Interviewer: The target is the thiamine biosynthesis protein ThiS from Clostridia: MITVNGREIDYNTGMTVIDALKAAGESADAMTLVVVDGKLLPCGQPYMEPLADGARIKLLPIISGG

The starting binder is this antibody Fv: VH: EVQLVESGGGLVQPGGSLRLSCAASGFTLSDNLISWVRQAPGKGPEWVANIHASVGFIHYVDSVKGRFTISRDNAKNSLYLQMNSLRAEDTAVYYCARFDLMKTNLDYWGQGTLVTVSS VL: DIQMTQSPSSLSASVGDRVTVTCRASEFIDNNLNWYQQKPGKAPKVLIYAASSLQSGVPSRFSGSGSGTDFTLTISSLQPEDFATYYCQQSFVLPWTFGQGTKLEIK

Modelled complex:
């Protein structure tokens, strides 16, 4: 089981951050910070790292001009 | 033990400049999201700016854009807030605080440093 | 920007009372709502995060509820050390914004 902003997603071996976001109906664009288990992923990097079962993903939206 | 200590506050005339410091101990500043938050006398806190130095994230509240700049000295585990073109409405206690990226709260705050902008 | 409006602005209560403070967001923020306590001359201290989760080291008499736009902080049995100003804060989108505060006074 993976969480995305607290929403539970079924874990599959080899599942990446991109896979988890798709399953949660989310996307990782340049206006969103992605945090995995408390670690901020670099902006603009591919989210291709395989997840461990139980990984916790948090999305922090960026509002420019705001 | 996690600690944040602000310094550099004082009295300054409108249009003047001041540089605040935020020194951290017990954690690496550049690997964390750090916020500047200010609080005018008798008012609620106001978020001012964020920095996560390792990933290059910096964002300011609109009222300070073009006037305030965050910089860092990773060797000293410190952040700085350069405040230019100061106005009376910038008068506040300025805090630096750590933002917990998973809980999305400000979990550790410094004691604050007072900035007074007055003729 | 998301405006946070607290109610009441102040209240007086006695030790042992049950106290309720409310916070309304001008836009949907899901559960991205924090509660802070601030005593005079001190920095704010987080009590509740994610609307209802208790921060470590915070007494269990504090609780939070709500989601979407309407949120409540409750102190189940007021203690002398609870007289302070309380702030809600949304962490959903930048700029993060705080409520104007609720001052809780002894009486």
């Amino acid at each position: 089981m993976i969480t995305v902003n607290g929403r539970e997603i079924d874990y599959n071996t080899g599942m990446t951050v991109i896979d988890a976001l798709k399953a949660a109906g989310e996307s990782a664009d340049a206006m969103t910070l992605v945090v995995v288990d408390g670690k901020l992923l670099p902006c603009g990097q591919p989210y291709m790292e395989p997840l461990a079962d139980g990984a916790r993903i948090k999305l922090l939206p960026i509002i420019s001009g705001g | 033990e996690v600690q944040l200590v602000e310094s550099g506050g004082g009295l300054v005339q409108p249009g003047g400049s001041l540089r605040l410091s935020c020194a951290a101990s017990g954690f690496t500043l550049s690997d964390n999201l750090i916020s500047w938050v200010r609080q005018a006398p008798g008012k609620g806190p106001e978020w001012v700016a964020n920095i996560h130095a390792s990933v290059g994230f910096i964002h300011y509240v609109d009222s300070v854009k073009g006037r305030f700049t965050i910089s860092r000295d990773n060797a000293k585990n410190s952040l700085y807030l350069q405040m230019n073109s100061l106005r009376a409405e910038d008068t506040a206690v300025y805090y630096c605080a750590r933002f917990d990226l998973m809980k999305t709260n400000l979990d550790y705050w410094g004691q604050g440093t007072l900035v007074t902008v007055s003729s | 920007d998301i405006q946070m409006t607290q109610s009441p602005s102040s209240l007086s209560a006695s030790v042992g009372d049950r106290v309720t403070v409310t916070c309304r967001a001008s836009e949907f923020i899901d559960n991205n709502l924090n509660w802070y306590q601030q005593k005079p001359g001190k920095a704010p201290k987080v009590l509740i995060y994610a609307a209802s989760s208790l921060q470590s080291g915070v007494p269990s008499r504090f609780s939070g509820s709500g989601s979407g736009t309407d949120f409540t902080l409750t102190i189940s049995s007021l203690q002398p050390e609870d007289f302070a100003t309380y702030y809600c804060q949304q962490s959903f989108v930048l700029p993060w914004t705080f409520g104007q505060g609720t001052k809780l006074e002894i009486k």

Where does it sit?

Designer: On strand residues Leu33, Val35, Lys58, Leu60 and Pro61, and on loops including Gly38, Leu40 to Pro42, Arg56 and Ile62 to Ser64. Antibody residues carry HC or LC, for heavy or light chain, and are numbered sequentially along each; unmarked residues are the target's. All structures and binding effects here are computed, not measured.

Interviewer: What comes of HC Phe57 to His, HC Met102 to Leu and LC Asn32 to Ile?

Designer: HC Phe57 rests on Leu33 and Ile62, HC Met102 spans Val35, Asp37, Gly38, Arg56 and Lys58, and LC Asn32 grazes Lys58. The variant is a poorer predicted binder than the start. It has no dependable pose, so contacts cannot explain why.

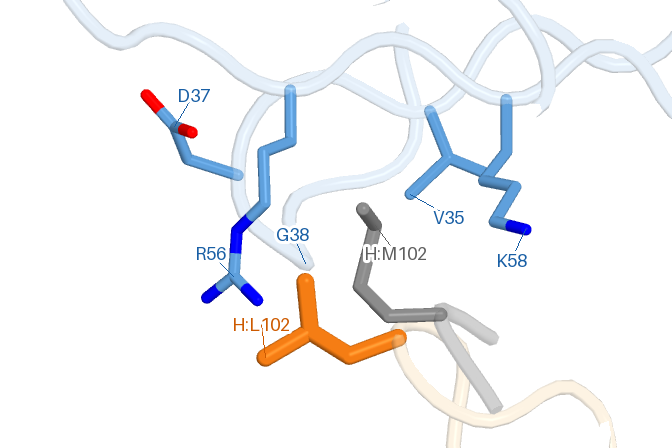
HC Met102 to Leu near Val35, Arg56 and Lys58, with old side chains gray, new ones orange and the target blue. Each close-up shows one of several predicted models, with close polar atoms joined by dashes; the description keeps to bonds found in a majority of the models.

Interviewer: And HC Asn105 to Ser, LC Phe92 to Tyr and LC Pro95 to Ser?

Designer: Only LC Phe92 touches the target, lightly, at Pro61. The modelled interaction gets stronger, making this the running best. LC Ser95 and LC Leu94 gain backbone-to-backbone hydrogen bonds with Ile62 and Pro61 respectively, while HC Met102 loses Asp37. Removing proline frees a backbone NH and may let the loop pair with the target, though no edit is isolated.

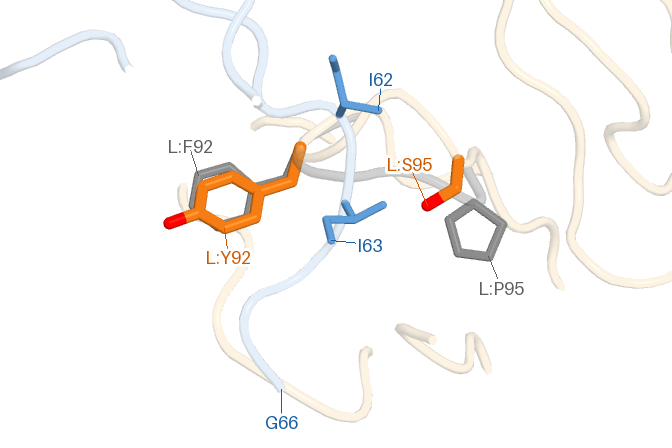
LC Pro95 to Ser and LC Phe92 to Tyr, with Ile62 and Ile63.

Interviewer: Building on that, HC Val55 to Tyr, HC Leu101 to Tyr and LC Leu94 to Val?

Designer: HC Val55 covers Leu40 and Pro42, HC Leu101 meets Val35 and Leu40, and LC Leu94 nestles against Leu33, Leu60 and Ile62. The modelled interaction gets much weaker, leaving no reliable pose. Valine may be too short for that hydrophobic cluster.

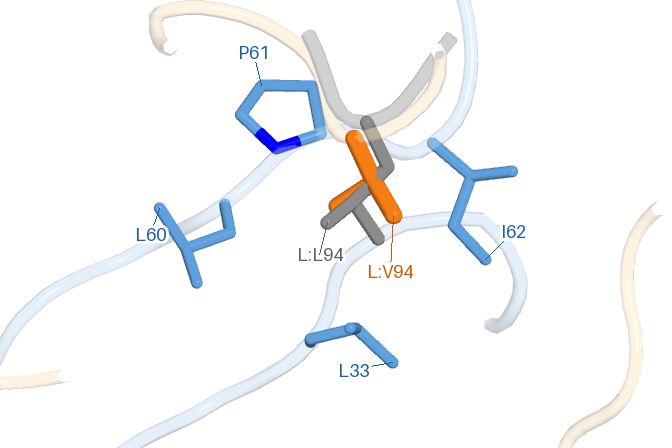
LC Leu94 to Val, with Leu33, Leu60 and Ile62.

Interviewer: What about HC Val55 to Tyr with HC Thr104 to Ala?

Designer: HC Thr104 leans on Lys58. Predicted binding is essentially unchanged. The tyrosine adds Leu33, Cys43 and a hydrogen bond to Leu41's backbone; the alanine only brushes Lys58, which now hydrogen-bonds to LC Asn32. The tyrosine seems tolerated, shifting suspicion for the previous loss to the other edits.

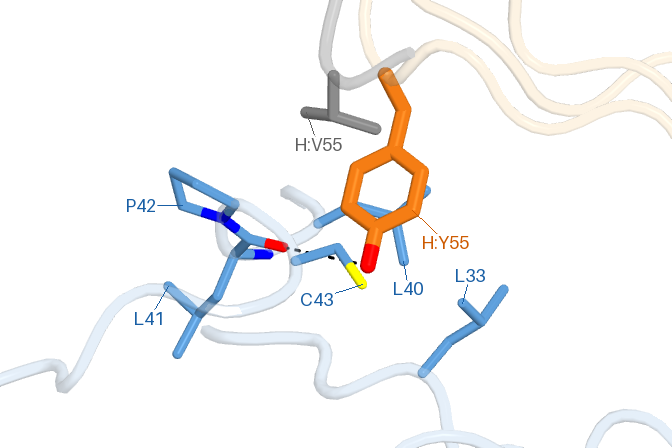
HC Val55 to Tyr, with Leu33 and Leu40 to Cys43.

Interviewer: HC Val55 to Asp and HC Phe57 to Leu?

Designer: They cover Leu40 and Pro42, and Leu33 and Ile62, respectively. This is a poorer predicted binder. The aspartate keeps only Leu40, the leucine only Leu33, and LC Leu94 loses its bond to Pro61, although HC Thr104 gains Leu60. A charge and a smaller side chain probably cover this nonpolar surface less well.

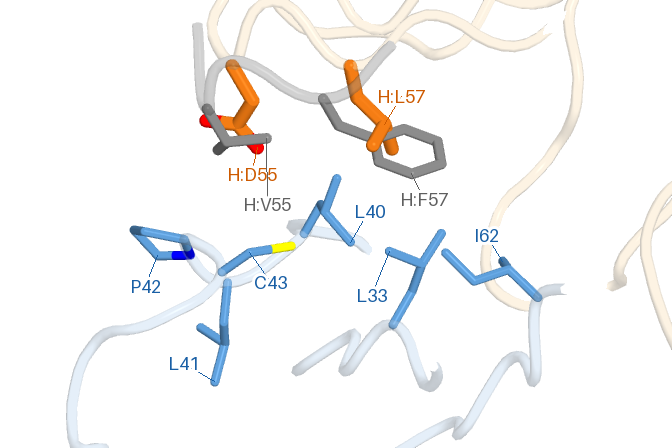
HC Phe57 to Leu and HC Val55 to Asp, with Leu33, Leu40, Pro42 and Ile62.

Interviewer: How about HC His52 to Arg, HC Phe99 to Leu and LC Leu94 to Phe?

Designer: HC His52 contacts Leu40, HC Phe99 skims Leu60, and LC Leu94 occupies its hydrophobic cluster. The result is a far poorer predicted binder with no trustworthy pose. The ring may fit the cluster badly, or arginine may be unwelcome beside Leu40.

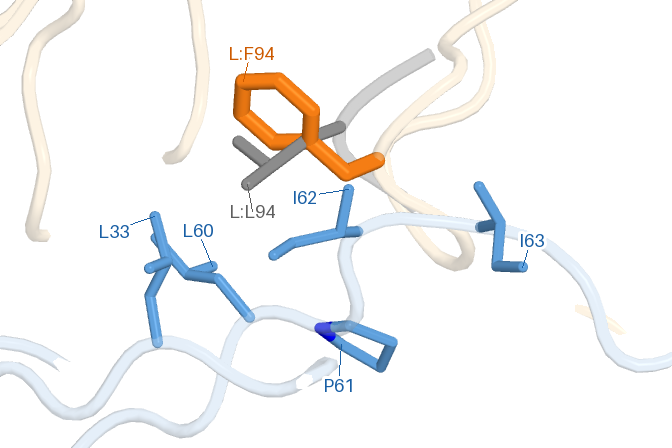
LC Leu94 to Phe, overlaid on the running best's pose, with Leu33, Leu60 and Ile62.

Interviewer: HC His59 to Tyr, HC Leu101 to Phe and LC Ser95 to Thr?

Designer: HC His59 lies against Ile62, LC Ser95 bonds to its backbone, and HC Leu101 touches Val35 and Leu40. The modelled interaction holds about level. The tyrosine adds Ile63, the phenylalanine adds Gly38 and Leu60, and the threonine keeps the backbone pairing while adding a hydrogen bond to Ile62. HC Met102 trades Lys58 for Asp37, perhaps offsetting those additions.

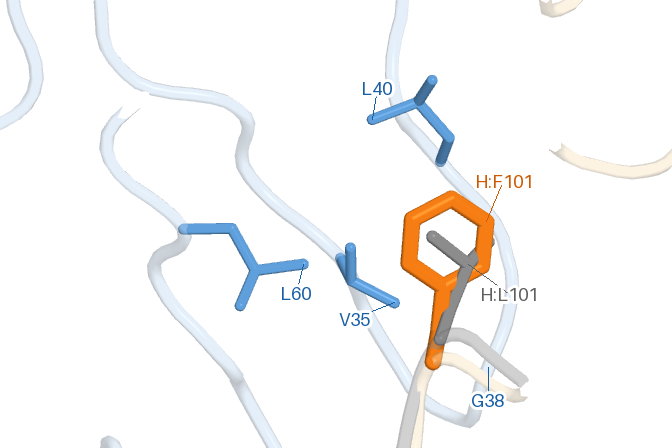
HC Leu101 to Phe, with Val35, Gly38, Leu40 and Leu60.

Interviewer: What happens with HC Phe99 to Trp, LC Asn32 to Thr and LC Val93 to Ile?

Designer: The first two lightly touch Leu60 and Lys58 respectively; LC Val93 lies along Pro61, Ile63 and Ser64. The modelled interaction gets weaker. Neither tryptophan nor threonine holds a contact, and the isoleucine loses Ser64. Those small losses may add up.

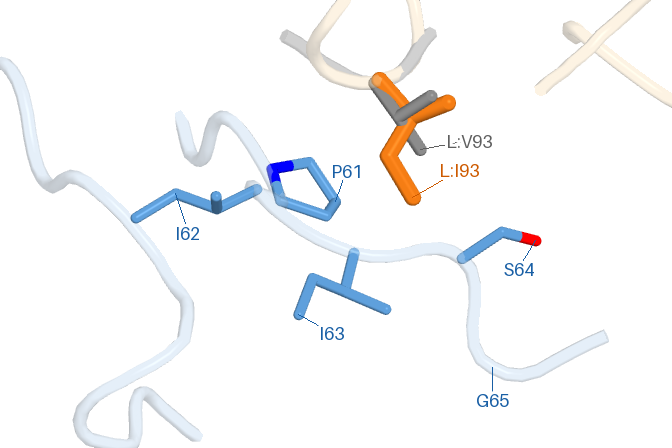
LC Val93 to Ile, with Pro61, Ile63 and Ser64.

Interviewer: HC Leu101 to Tyr with LC Glu27 to Asp?

Designer: HC Leu101 sits on Val35 and Leu40, and LC Glu27 hydrogen-bonds to Ser64. They give a poorer predicted binder. The tyrosine gains Gly38 and Leu60 but loses Leu40, HC Met102 loses Gly38 and Lys58, and the aspartate seems too short for Ser64. Since phenylalanine keeps Leu40, the hydroxyl may be awkward here.

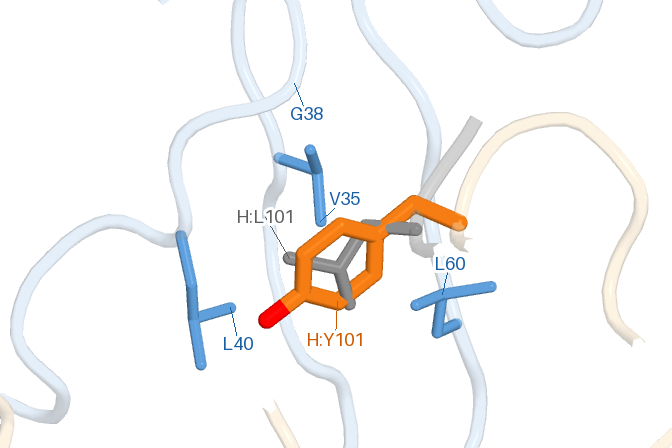
HC Leu101 to Tyr, with Val35, Gly38, Leu40 and Leu60.

Interviewer: And HC Met102 to His with LC Ser95 to Tyr?

Designer: HC Met102 stretches across Gly38, Arg56 and Lys58, while LC Ser95 pairs with Ile62. Here the modelled interaction gets far weaker. The histidine retains only Arg56, with a hydrogen bond, and LC Asn32 bonds to Lys58. The tyrosine touches Ile63 but gives up the backbone pairing, possibly because its bulk displaces the loop.

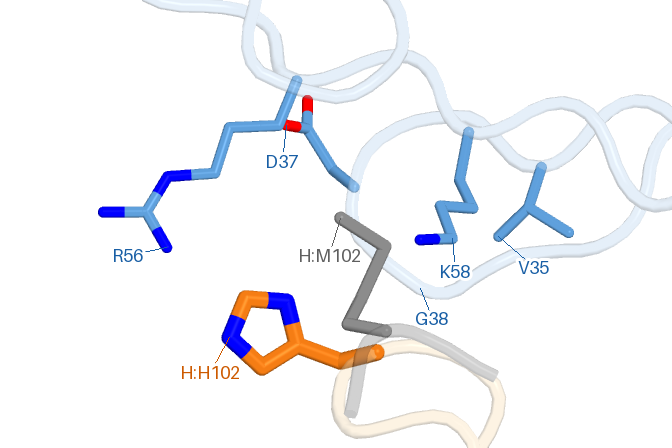
HC Met102 to His, with Gly38, Arg56 and Lys58.

Interviewer: HC Met102 to Thr and LC Leu94 to Trp?

Designer: The methionine reaches Gly38, Arg56 and Lys58; the leucine meets Leu33, Leu60 and Ile62. This variant is a much poorer predicted binder, without a settled pose. With smaller and larger replacements both appearing in losing variants, LC position 94 may need leucine's shape.

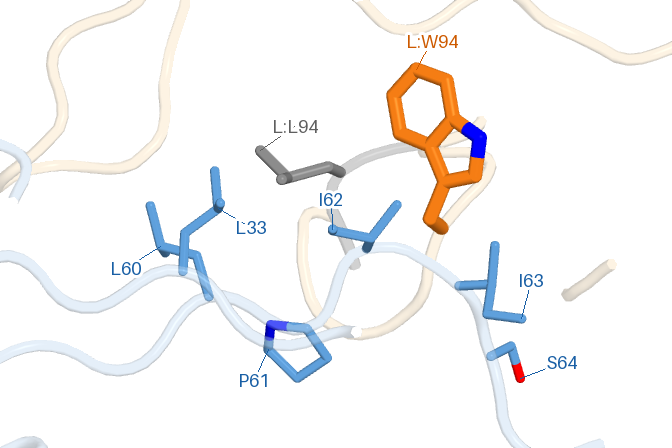
LC Leu94 to Trp, overlaid on the running best's pose, with Leu33, Leu60 and Ile62.

Interviewer: What of HC His52 to Thr, HC Met102 to Gln and LC Ser95 to Leu?

Designer: Their partners are, in order, Leu40, the patch around Arg56, and Ile62's backbone. The modelled interaction weakens sharply, and the pose is uncertain. Glutamine has roughly methionine's length but may be too polar to lie along the carbon chains of Arg56 and Lys58; the other edits could matter equally.

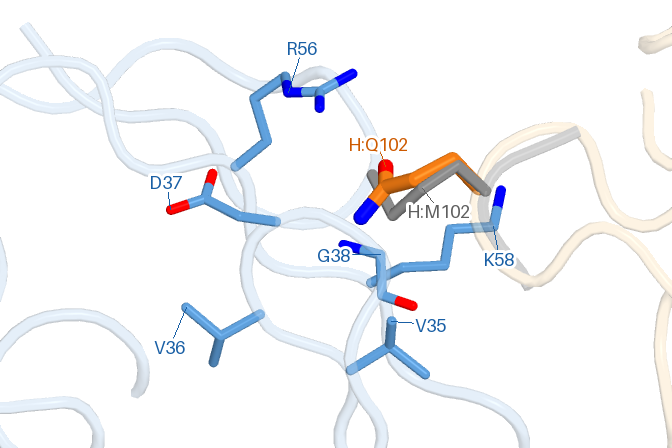
HC Met102 to Gln, with Gly38, Arg56 and Lys58.

Interviewer: HC Phe99 to Trp, HC Leu101 to Ile and LC Asn32 to Phe?

Designer: HC Leu101 presses on Val35 and Leu40, while HC Phe99 and LC Asn32 just reach Leu60 and Lys58 respectively. Together they make a far poorer predicted binder. The larger rings might crowd the interface, but no credible pose shows it.

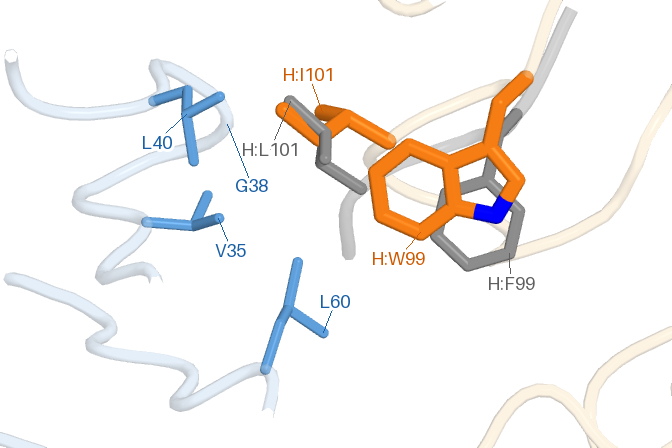
HC Leu101 to Ile and HC Phe99 to Trp, with Val35, Leu40 and Leu60.

Interviewer: HC Val55 to Ile and LC Val93 to Ile?

Designer: The HC valine covers Leu40 and Pro42; the LC one covers Pro61, Ile63 and Ser64. Predicted binding hardly moves. HC Ile55 keeps its partners, and LC Ile93 loses only Pro61. Both sites apparently accommodate a slightly larger hydrophobic residue.

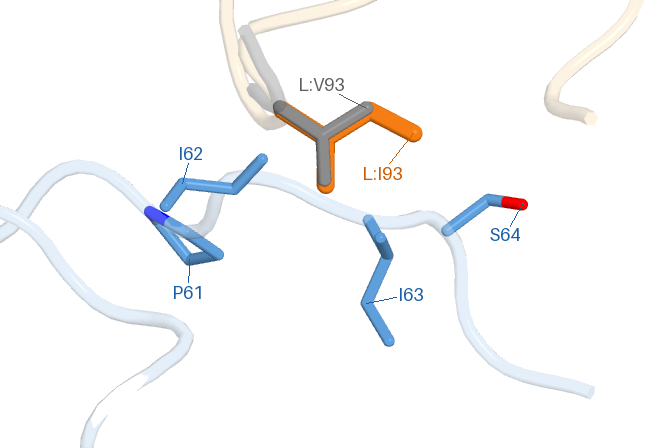
LC Val93 to Ile, with Pro61 to Ser64.

Interviewer: How do HC Leu101 to Asn and HC Met102 to Tyr fare?

Designer: These neighbours cover Val35, Leu40, Gly38, Arg56 and Lys58 between them. The modelled interaction gets much weaker, and no convincing pose emerges. Asparagine probably suits the nonpolar patch badly, and a rigid ring may not follow methionine's path.

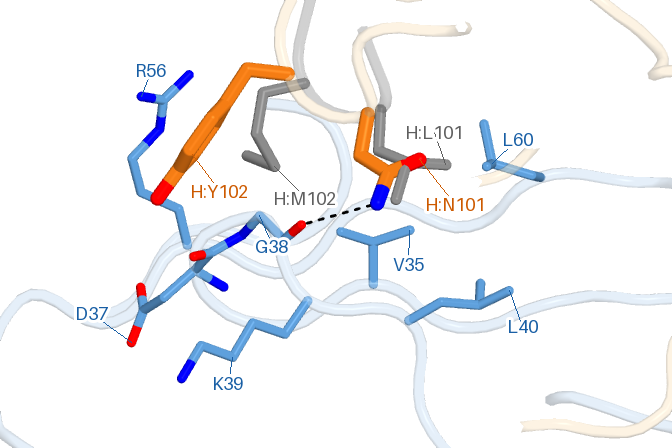
HC Met102 to Tyr and HC Leu101 to Asn, with Val35, Gly38, Leu40 and Arg56.

Interviewer: HC Leu101 to Phe with HC Thr104 to Ser?

Designer: The leucine contacts Val35 and Leu40, the threonine Lys58. The modelled interaction stays about the same. The phenylalanine adds Gly38 and Leu60, and both new residues hydrogen-bond to Lys58, the phenylalanine through backbone. HC Met102 again swaps Lys58 for Asp37, so gains and losses may cancel.

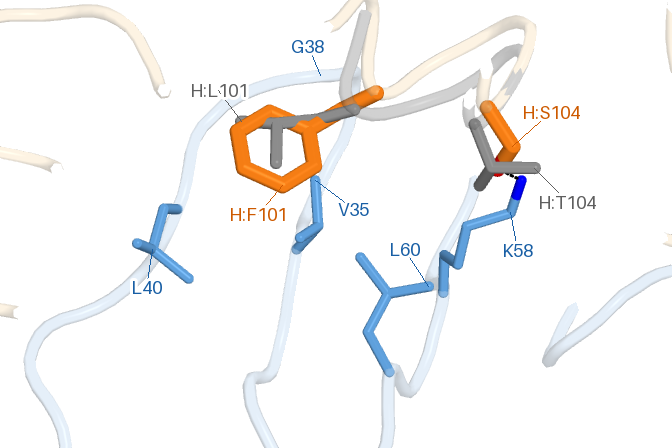
HC Leu101 to Phe and HC Thr104 to Ser, with Val35, Leu40, Lys58 and Leu60.

Interviewer: And LC Asn31 to Asp with LC Trp96 to Leu?

Designer: Neither has a lasting target contact. The variant is a better predicted binder and becomes the running best. The new residues stay clear of the target too, so their contacts don't explain the gain.

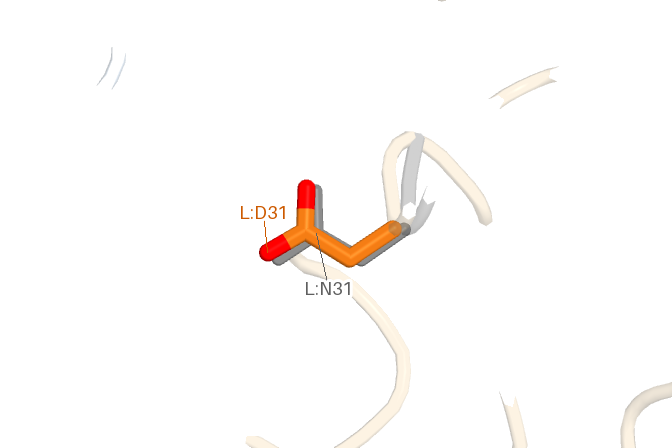
LC Asn31 to Asp, with no target residue close enough to draw.

Interviewer: Which design is best overall?

Designer: That one, carrying HC Asn105 to Ser, LC Asn31 to Asp, LC Phe92 to Tyr, LC Pro95 to Ser and LC Trp96 to Leu. It is a far better predicted binder than the start, with moderate confidence in its interface. Its sequence is: VH: EVQLVESGGGLVQPGGSLRLSCAASGFTLSDNLISWVRQAPGKGPEWVANIHASVGFIHYVDSVKGRFTISRDNAKNSLYLQMNSLRAEDTAVYYCARFDLMKTSLDYWGQGTLVTVSS VL: DIQMTQSPSSLSASVGDRVTVTCRASEFIDDNLNWYQQKPGKAPKVLIYAASSLQSGVPSRFSGSGSGTDFTLTISSLQPEDFATYYCQQSYVLSLTFGQGTKLEIK

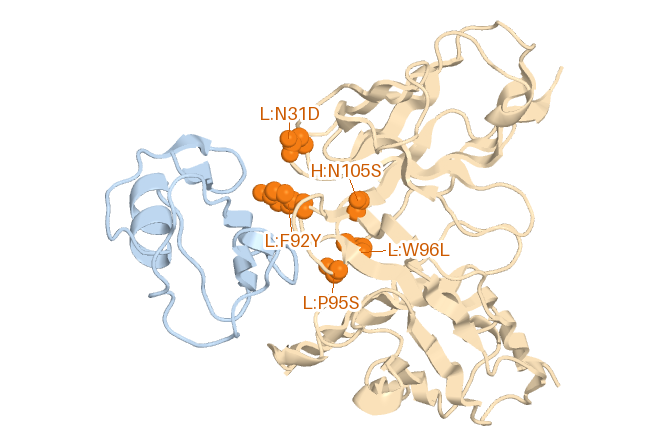
The final complex, target pale blue and binder pale orange, with side chains that differ from the start as orange spheres.

Interviewer: So what does this target want?

Designer: The predictions favor hydrophobic coverage plus backbone pairing with Pro61 and Ile62. That means leucine at LC 94 against Leu33, Leu60 and Ile62, serine or threonine at LC 95, and valine or isoleucine at LC 93. On the heavy chain, they favor keeping HC His52 on Leu40, HC Phe57 on Leu33 and Ile62, and flexible HC Met102 across Arg56 and Lys58, with leucine or phenylalanine at HC 101 and valine, isoleucine or tyrosine at HC 55.

They argue against proline or bulk at LC 95, resizing LC Leu94, charge at HC 55 and polar groups at HC 101. Because the edits come in groups, each preference is an inference, and extra contacts alone do not guarantee stronger predicted binding.